User: An arginine on a helix marks this site on bL17, a large ribosomal subunit protein from Bacillota, and I have a 94-residue minibinder facing it.

Target: MGYRKLQRTKSQRKALLRDLTTNLILNGKIQTTEARAKEVRRQAEKMITLGKRGDLAARRLAATYLRDVEDENKIKNATNAEDIVEQKAVKTLFSDVAPRFKSRNGGYTRIYKLGQRRGDAAPMALLEFVD

Starting binder: SAEKERILREKSEGIVAEIRSYLKNYGDKISDEAKDIAEDYFAAVEAGDYIDAIRVLAKLVRVLRLGRTETEHEIAKVLFADLQSLMDTLHSNN

Backbone model:
Amino acid sequence: MGYRKLQRTKSQRKALLRDLTTNLILNGKIQTTEARAKEVRRQAEKMITLGKRGDLAARRLAATYLRDVEDENKIKNATNAEDIVEQKAVKTLFSDVAPRFKSRNGGYTRIYKLGQRRGDAAPMALLEFVD
Amino acid sequence: SAEKERILREKSEGIVAEIRSYLKNYGDKISDEAKDIAEDYFAAVEAGDYIDAIRVLAKLVRVLRLGRTETEHEIAKVLFADLQSLMDTLHSNN
């Protein structure tokens, strides 16, 4: 058991967490394992705190963490440069998600247990934003 | 068409020259992240991959818009117009 194995696993886990957090912001909810849902909740709530600040420094930090959903067809088909320049997840965070929580100090998400996944019996959860 | 590809190449190479000029003249005002993305743009153009070049240029504009300096914000405006021009060419006269 060496640090090289942990760093490889850590890198893969970080990438997955960033993707799941991005999807939560874009879609308002995600289904994943309970363990992943708890980790994503932590990151998503950090993002919402940045969105509540609203300043350029907060946008920069959010843009560094959140991923863009890019594919070749989006680039090929877009006719307006703004549609491929702006990170959709960052726009959604600052314009739609964070304003919902302006008066709330934490507790922006809820985890609902869904039971075991078919096949591998992994404990599954729904993570979503509270109202 | 061959004409469309020639125009894409010419515009993309002009943008390379423009970005290299910005790096030479204003490098101390441009973030390391933006410089790394500029190098990716140069590689995409050299490879003749104009879809990837457009993708990378869009990313460069994004990072410059969020930059710490007014110089980066000004460069972003110029490169945004360049990006739109490339996209117009990509979609023209098919």
């Amino acid at each position: 058991m060496g640090y090289r194995k942990l760093q490889r696993t850590k890198s893969q886990r970080k990438a997955l967490l960033r993707d799941l957090t991005t999807n939560l912001i874009l879609n308002g909810k995600i289904q994943t394992t309970e363990a992943r849902a708890k980790e994503v909740r932590r990151q998503a709530e950090k993002m919402i705190t940045l969105g509540k600040r609203g300043d350029l420094a907060a946008r920069r930090l959010a843009a560094t963490y959140l991923r863009d959903v890019e594919d070749e067809n989006k680039i090929k088909n877009a006719t307006n440069a703004e549609d491929i320049v702006e990170q959709k997840a960052v726009k959604t965070l600052f314009s739609d998600v964070a304003p919902r929580f302006k008066s709330r100090n934490g507790g922006y998400t809820r985890i609902y247990k869904l039971g075991q996944r078919r096949g591998d019996a992994a404990p599954m959860a729904l993570l979503e934003f509270v109202d | 068409s061959a004409e469309k590809e020639r125009i894409l190449r010419e515009k993309s190479e002009g943008i390379v020259a423009e970005i290299r000029s910005y790096l030479k003249n204003y490098g101390d005002k441009i973030s390391d992240e933006a410089k790394d993305i500029a190098e990716d743009y140069f590689a995409a153009v050299e490879a003749g991959d104009y879809i990837d070049a457009i993708r990378v240029l869009a990313k460069l504009v994004r990072v410059l818009r969020l930059g710490r300096t007014e110089t980066e914000h000004e460069i972003a405006k110029v490169l945004f117009a360049d990006l739109q021009s490339l996209m117009d060419t990509l979609h023209s006269n098919n």

How should I read the trials?

Model: All structures and outcomes here are computed predictions, with nothing measured. Each trial mutates the template, meaning the best binder so far. Mutated residues belong to the binder, and the partners they touch belong to the target.

User: I54 touches target I75, and L83 touches target A81. Does I54F+L83M reduce affinity?

Model: Yes, predicted affinity falls. F54 adds target I84 and M83 adds target V85, but binder M87 and H91 lose some packing. The added bulk may displace helix 4.

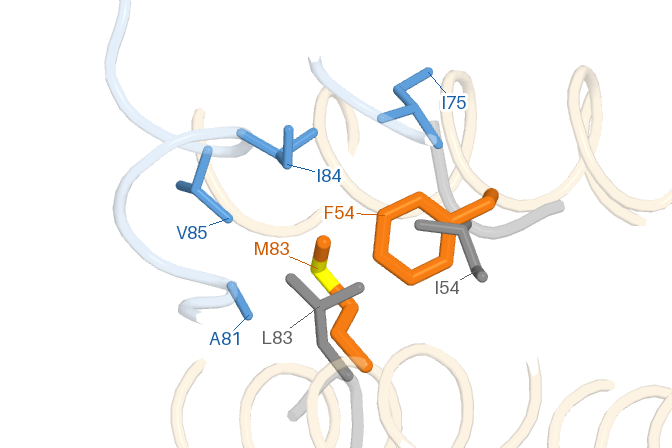
I54F+L83M near target I75, A81, I84 and V85, with old side chains gray, new ones orange and target residues blue. The close-ups each come from a single predicted structure, whose polar contacts are dashed; the discussion ignores those that don't recur across predictions.

User: R55 touches target I75, V61 and R65 touch target V85, and R65 forms a salt bridge with target E82. Does R55K+V61Y+R65F improve binding?

Model: No, predicted binding is far worse, with no reliable bound arrangement. Phenylalanine cannot keep the salt bridge, and two new rings may crowd target V85.

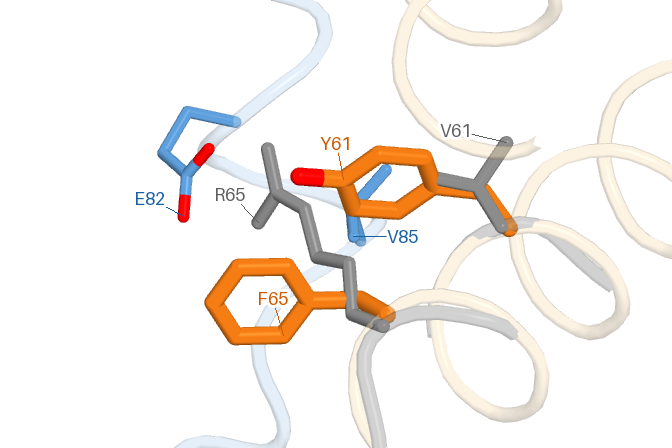
V61Y+R65F overlaid on the template's pose, near target E82 and V85.

User: L66 touches target R59 and hydrogen-bonds through its backbone to target R60. R68 lies against that same arginine. Is L66W+R68Y better, worse or equivalent?

Model: A worse binder, as modelled. W66 rests on target R60 and A63 without the hydrogen bond, and Y68 finds no stable partner. Removing the repulsion between arginines apparently does not compensate.

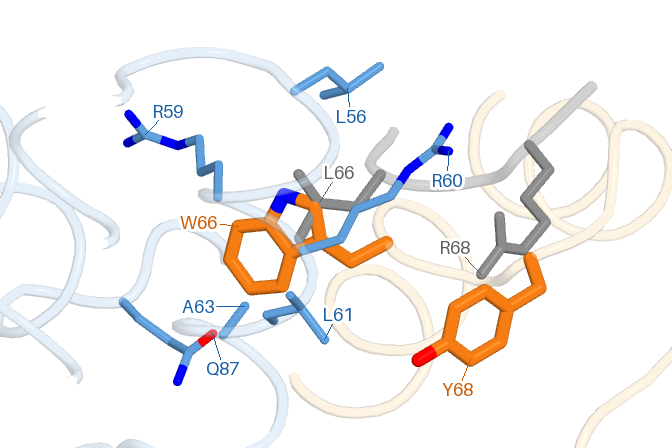
L66W+R68Y near target R59, R60 and A63.

User: M87 nestles among target A78, T79, N80, A81 and I84. With L66 still at target R59 and R60, what is the net effect of L66M+M87Q?

Model: A large predicted loss. M66 touches target L56 and R60 but drops the hydrogen bond. Q87 bonds to the backbone of target I75 and A78, yet its amide may suit this pocket less than a nonpolar group.

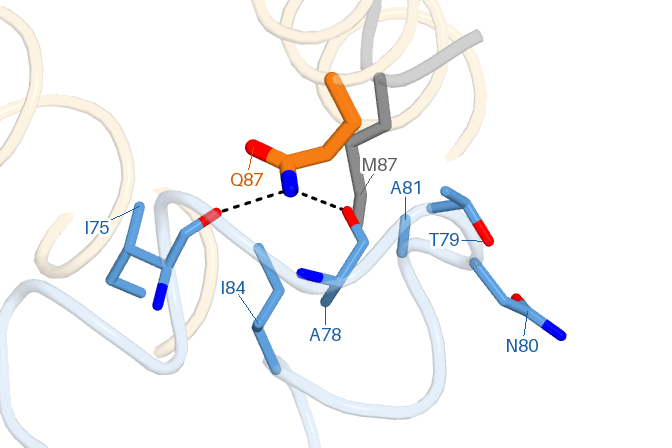
M87Q near target I75, A78, A81 and I84.

User: A58 sits against target I84 and V85, while L90 grazes target K76. Does A58S+L90F weaken the hold?

Model: No, the predicted hold is about the same, so the template stays. Both keep their contacts, probably because serine is still small and position 90 is peripheral.

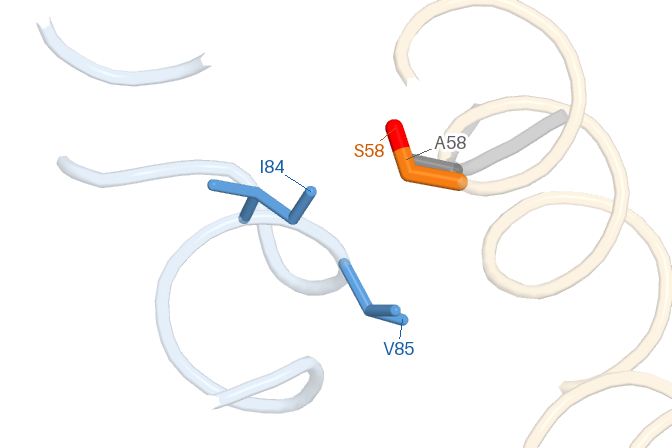
A58S near target I84 and V85.

User: R62 pairs with target D68, bonds to the backbone of target I84 and V85, and touches target Q87. L66 meets target R59 and R60, and H91 bonds to the backbone of target K76 and A78. Does R62H+L66F+H91F lower affinity?

Model: Yes, sharply in the prediction, and the binder has no dependable placement. Phenylalanine cannot make histidine's side-chain hydrogen bonds, though any of these mutations could be responsible.

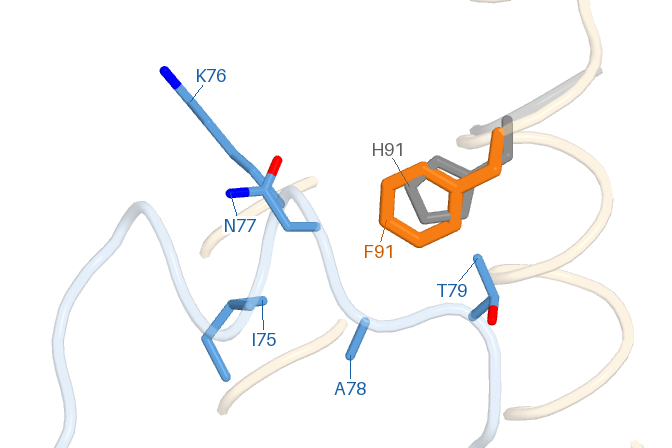
H91F overlaid on the template's pose, near target K76, N77, A78 and T79.

User: R65 pairs with target E82, F80 covers target A81, E82 and V85, and L83 touches target A81. Does R65F+F80I+L83E help binding?

Model: No, computed binding is much worse, with no convincing complex. Losing the salt bridge, removing a ring and putting charge beside a nonpolar patch are all plausible causes.

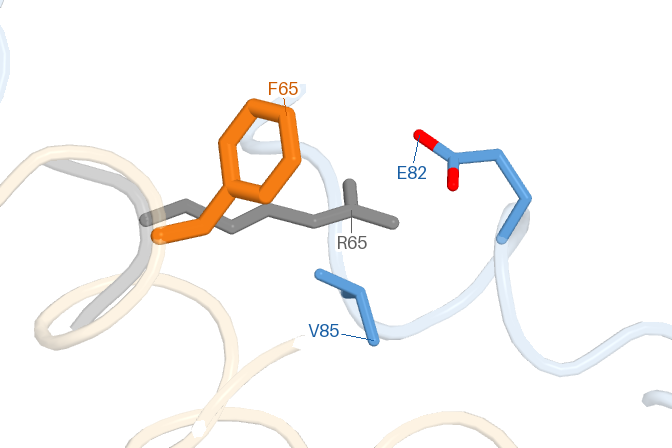
R65F overlaid on the template's pose, near target E82 and V85.

User: I51 touches target I75 and K76, R62 links to target D68, I84, V85 and Q87, and R68 faces target R60. How does I51V+R62A+R68E compare?

Model: It is a better binder in the model and becomes the template. V51 adds target E72, while A62 keeps only target Q87. E68 forms a salt bridge with target R60, as does binder E33, and binder S31 joins them. Turning repulsion into attraction is a likely contributor, though no mutation is tested alone.

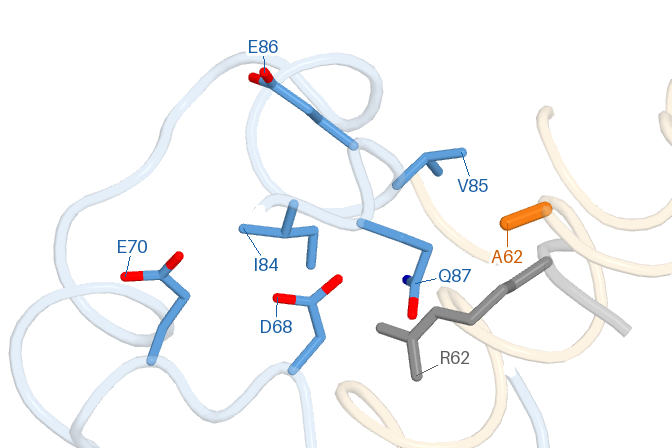
R62A near target D68, I84, V85 and Q87.

User: S31 now touches target R60, and M87 fills the pocket by target A81 and I84. What does S31I+M87R do overall?

Model: It brings a large predicted loss and leaves the docking uncertain. Burying arginine's charge is probably costly, and isoleucine may crowd target R60.

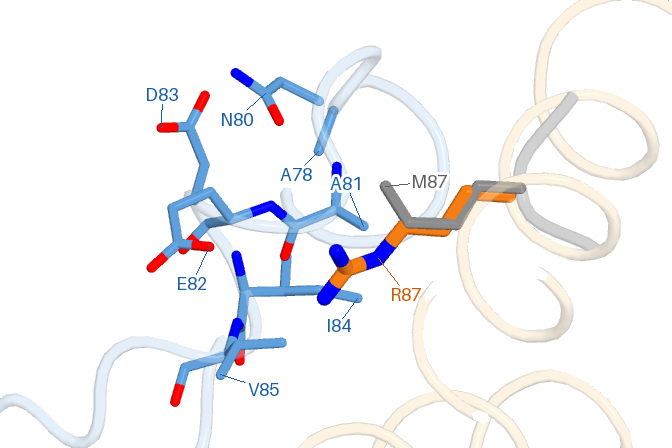
M87R overlaid on the template's pose, near target A78, N80, A81 and I84.

User: A58 lies against target I84 and V85, and E68 pairs with target R60. Does A58M+E68Q loosen the grip?

Model: Yes, the predicted grip is far weaker, and no trustworthy pose emerges. Methionine may not fit, and glutamine lacks the charge for a salt bridge.

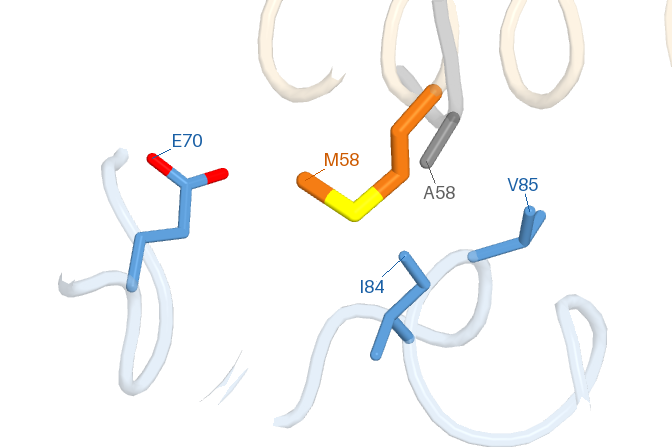
A58M near target E70, I84 and V85.

User: K59 hydrogen-bonds to the backbone of target A63 and L66, and E68 pairs with target R60. Does K59R+E68A lower affinity?

Model: Yes, predicted affinity drops steeply. R59 loses those bonds and approaches the positive target R67. A68 only brushes target R60, which binder S31 and E33 also release, suggesting that these contacts depend on one another.

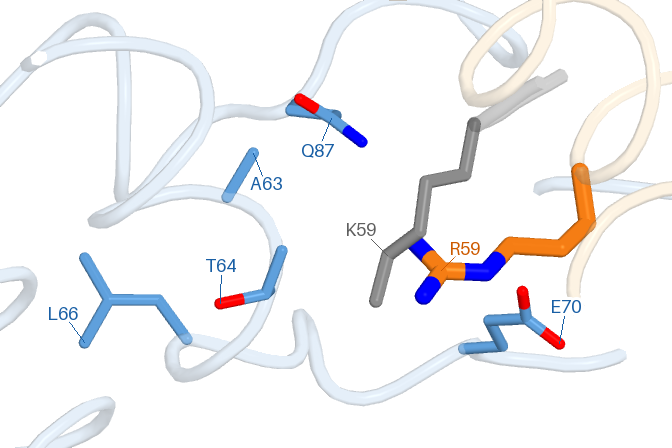
K59R near target A63, T64 and L66.

User: R65 pairs with target E82, F80 covers target A81, E82 and V85, and Q84 bonds to the backbone of target T79 and A81. Does R65Y+F80E+Q84N improve binding?

Model: No, modelled binding is far worse, without a credible bound structure. Target E82 would lose a positive partner and gain a negative neighbor, while asparagine may be too short to reach the backbone.

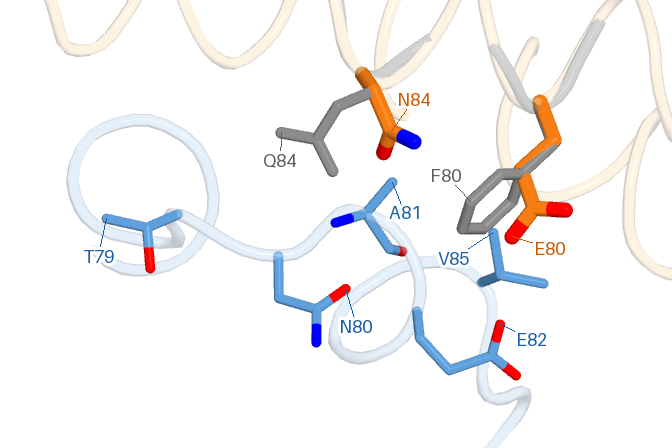
F80E+Q84N overlaid on the template's pose, near target T79, A81, E82 and V85.

User: A58 touches target I84 and V85, and M87 touches target A78 through A81 plus I84. Is A58G+M87L better, worse or equivalent?

Model: Better, by prediction, and it becomes the template. G58 only skims its partners, and L87 keeps target N80, A81 and I84. Reduced contact does not explain the gain, though leucine may fit more neatly or glycine may allow a closer approach.

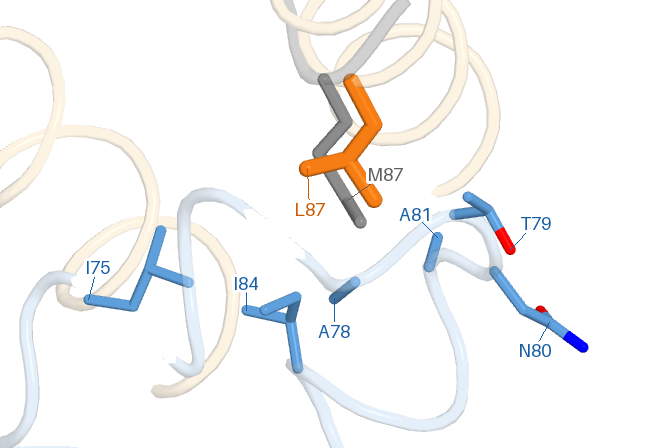
M87L near target N80, A81 and I84.

User: G58 skims target I84 and V85, V63 touches target R60, and E68 pairs with that arginine and touches target L56. What is the net effect of G58A+V63T+E68D?

Model: A large computed loss. A58 regains its packing, but T63 and D68 have no lasting contacts, and binder S31 and E33 leave target R60. Aspartate keeps the charge but may lack the reach.

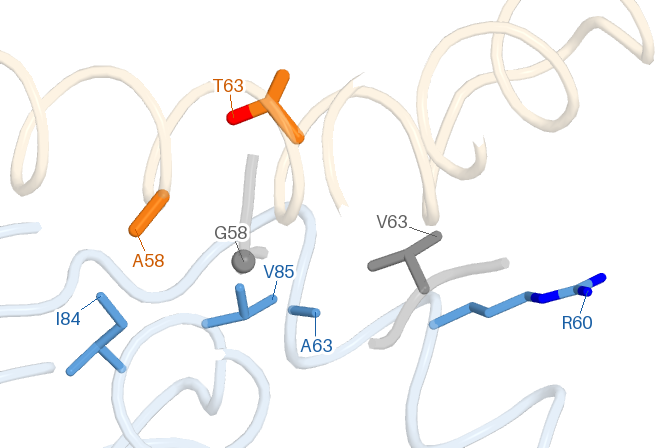
G58A+V63T near target R60, I84 and V85.

User: R55 rests on target V69 and I75, near the positive target R67, and R65 pairs with target E82. Does R55S+R65Y weaken the hold?

Model: Yes, the predicted hold is much weaker. S55 just grazes target I75 and I84, and Y65 has no steady partner. The lost packing and salt bridge probably outweigh any relief from repulsion.

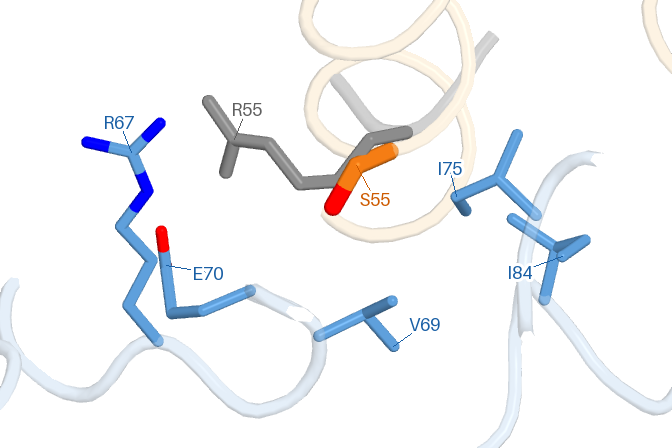
R55S near target R67, V69, I75 and I84.

User: V63, L66 and E68 all contact target R60. Does V63Q+L66K+E68K reduce affinity?

Model: Yes, predicted affinity falls greatly. Q63 and K68 lose steady contact, K66 moves to target A63, and binder S31 and E33 disengage. New links form, binder R55 to target E70 and binder H73 to target R60, but the lysines probably repel that arginine.

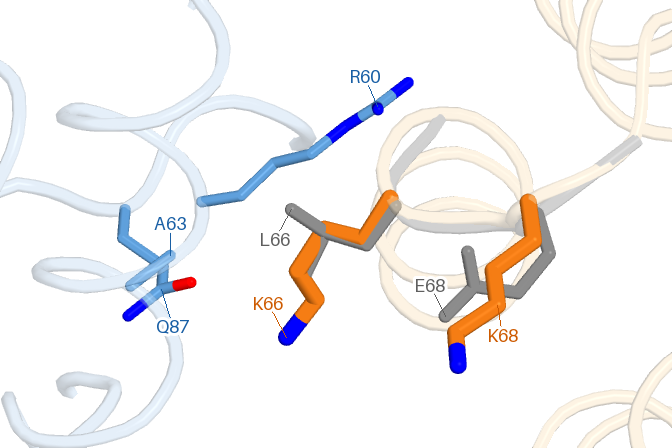
L66K+E68K near target R60, A63 and Q87, with the template overlaid on the variant's pose.

User: F80 covers target A81, E82 and V85, and L90 touches target K76. Does F80Y+L90T improve binding?

Model: No, it is roughly neutral in the prediction, so the template stays. Y80 keeps the packing and adds hydrogen bonds to target N80 and the backbone of target E82, while T90 makes only glancing contact. The new bonds may merely replace bonds to water.

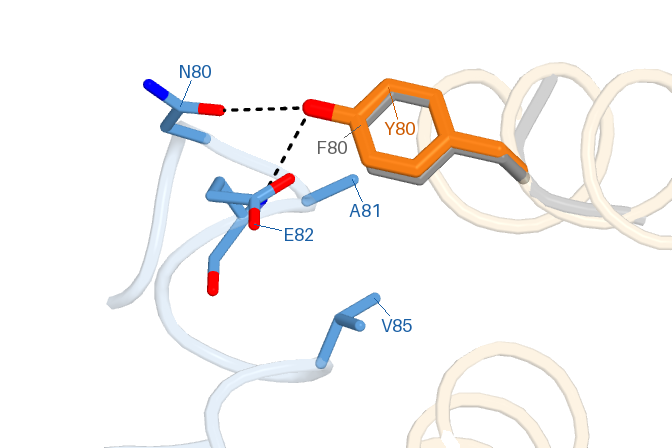
F80Y near target N80, A81, E82 and V85.

User: Which design is best overall?

Model: The one carrying I51V+A58G+R62A+R68E+M87L. It is predicted to bind better than the start, with a confidently modelled interface.

Final binder: SAEKERILREKSEGIVAEIRSYLKNYGDKISDEAKDIAEDYFAAVEAGDYVDAIRVLGKLVAVLRLGETETEHEIAKVLFADLQSLLDTLHSNN

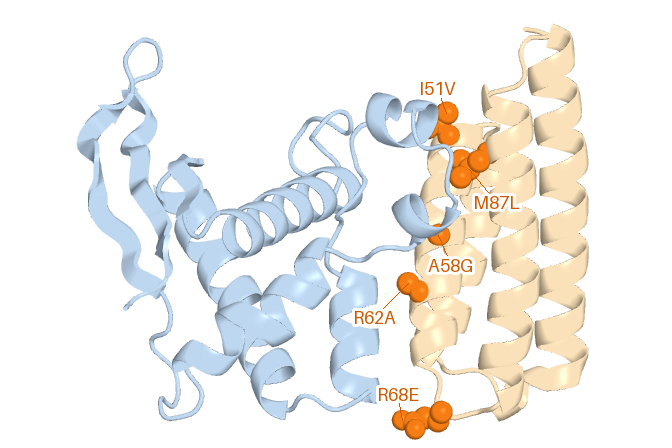
The final complex, with the target pale blue, the binder pale orange and side chains that differ from the start as orange spheres.

User: What does this target want from a binder?

Model: The predictions favor acidic partners for target R60: glutamate at binder 68, supported by binder E33, with binder S31, V63 and L66 packed around the arginine. They also favor a positive partner for target E82, supplied by binder R65.

Along target I75, A81, I84 and V85, they favor mostly nonpolar packing: a small residue at binder 58, leucine at binder 87, and phenylalanine or tyrosine at binder 80, with binder I54, R55, V61 and L83 alongside. Binder K59, Q84 and H91 hydrogen-bond to the target's backbone and appear worth keeping. Binder 90 seems tolerant, and binder 62 can do without its arginine.

The predictions disfavor shortening, neutralizing or reversing the charge of binder E68, placing a ring at binder 65, putting polar or charged groups at binder 87, and replacing binder L66. Because the mutations all come in combinations, these preferences for individual positions remain inferences.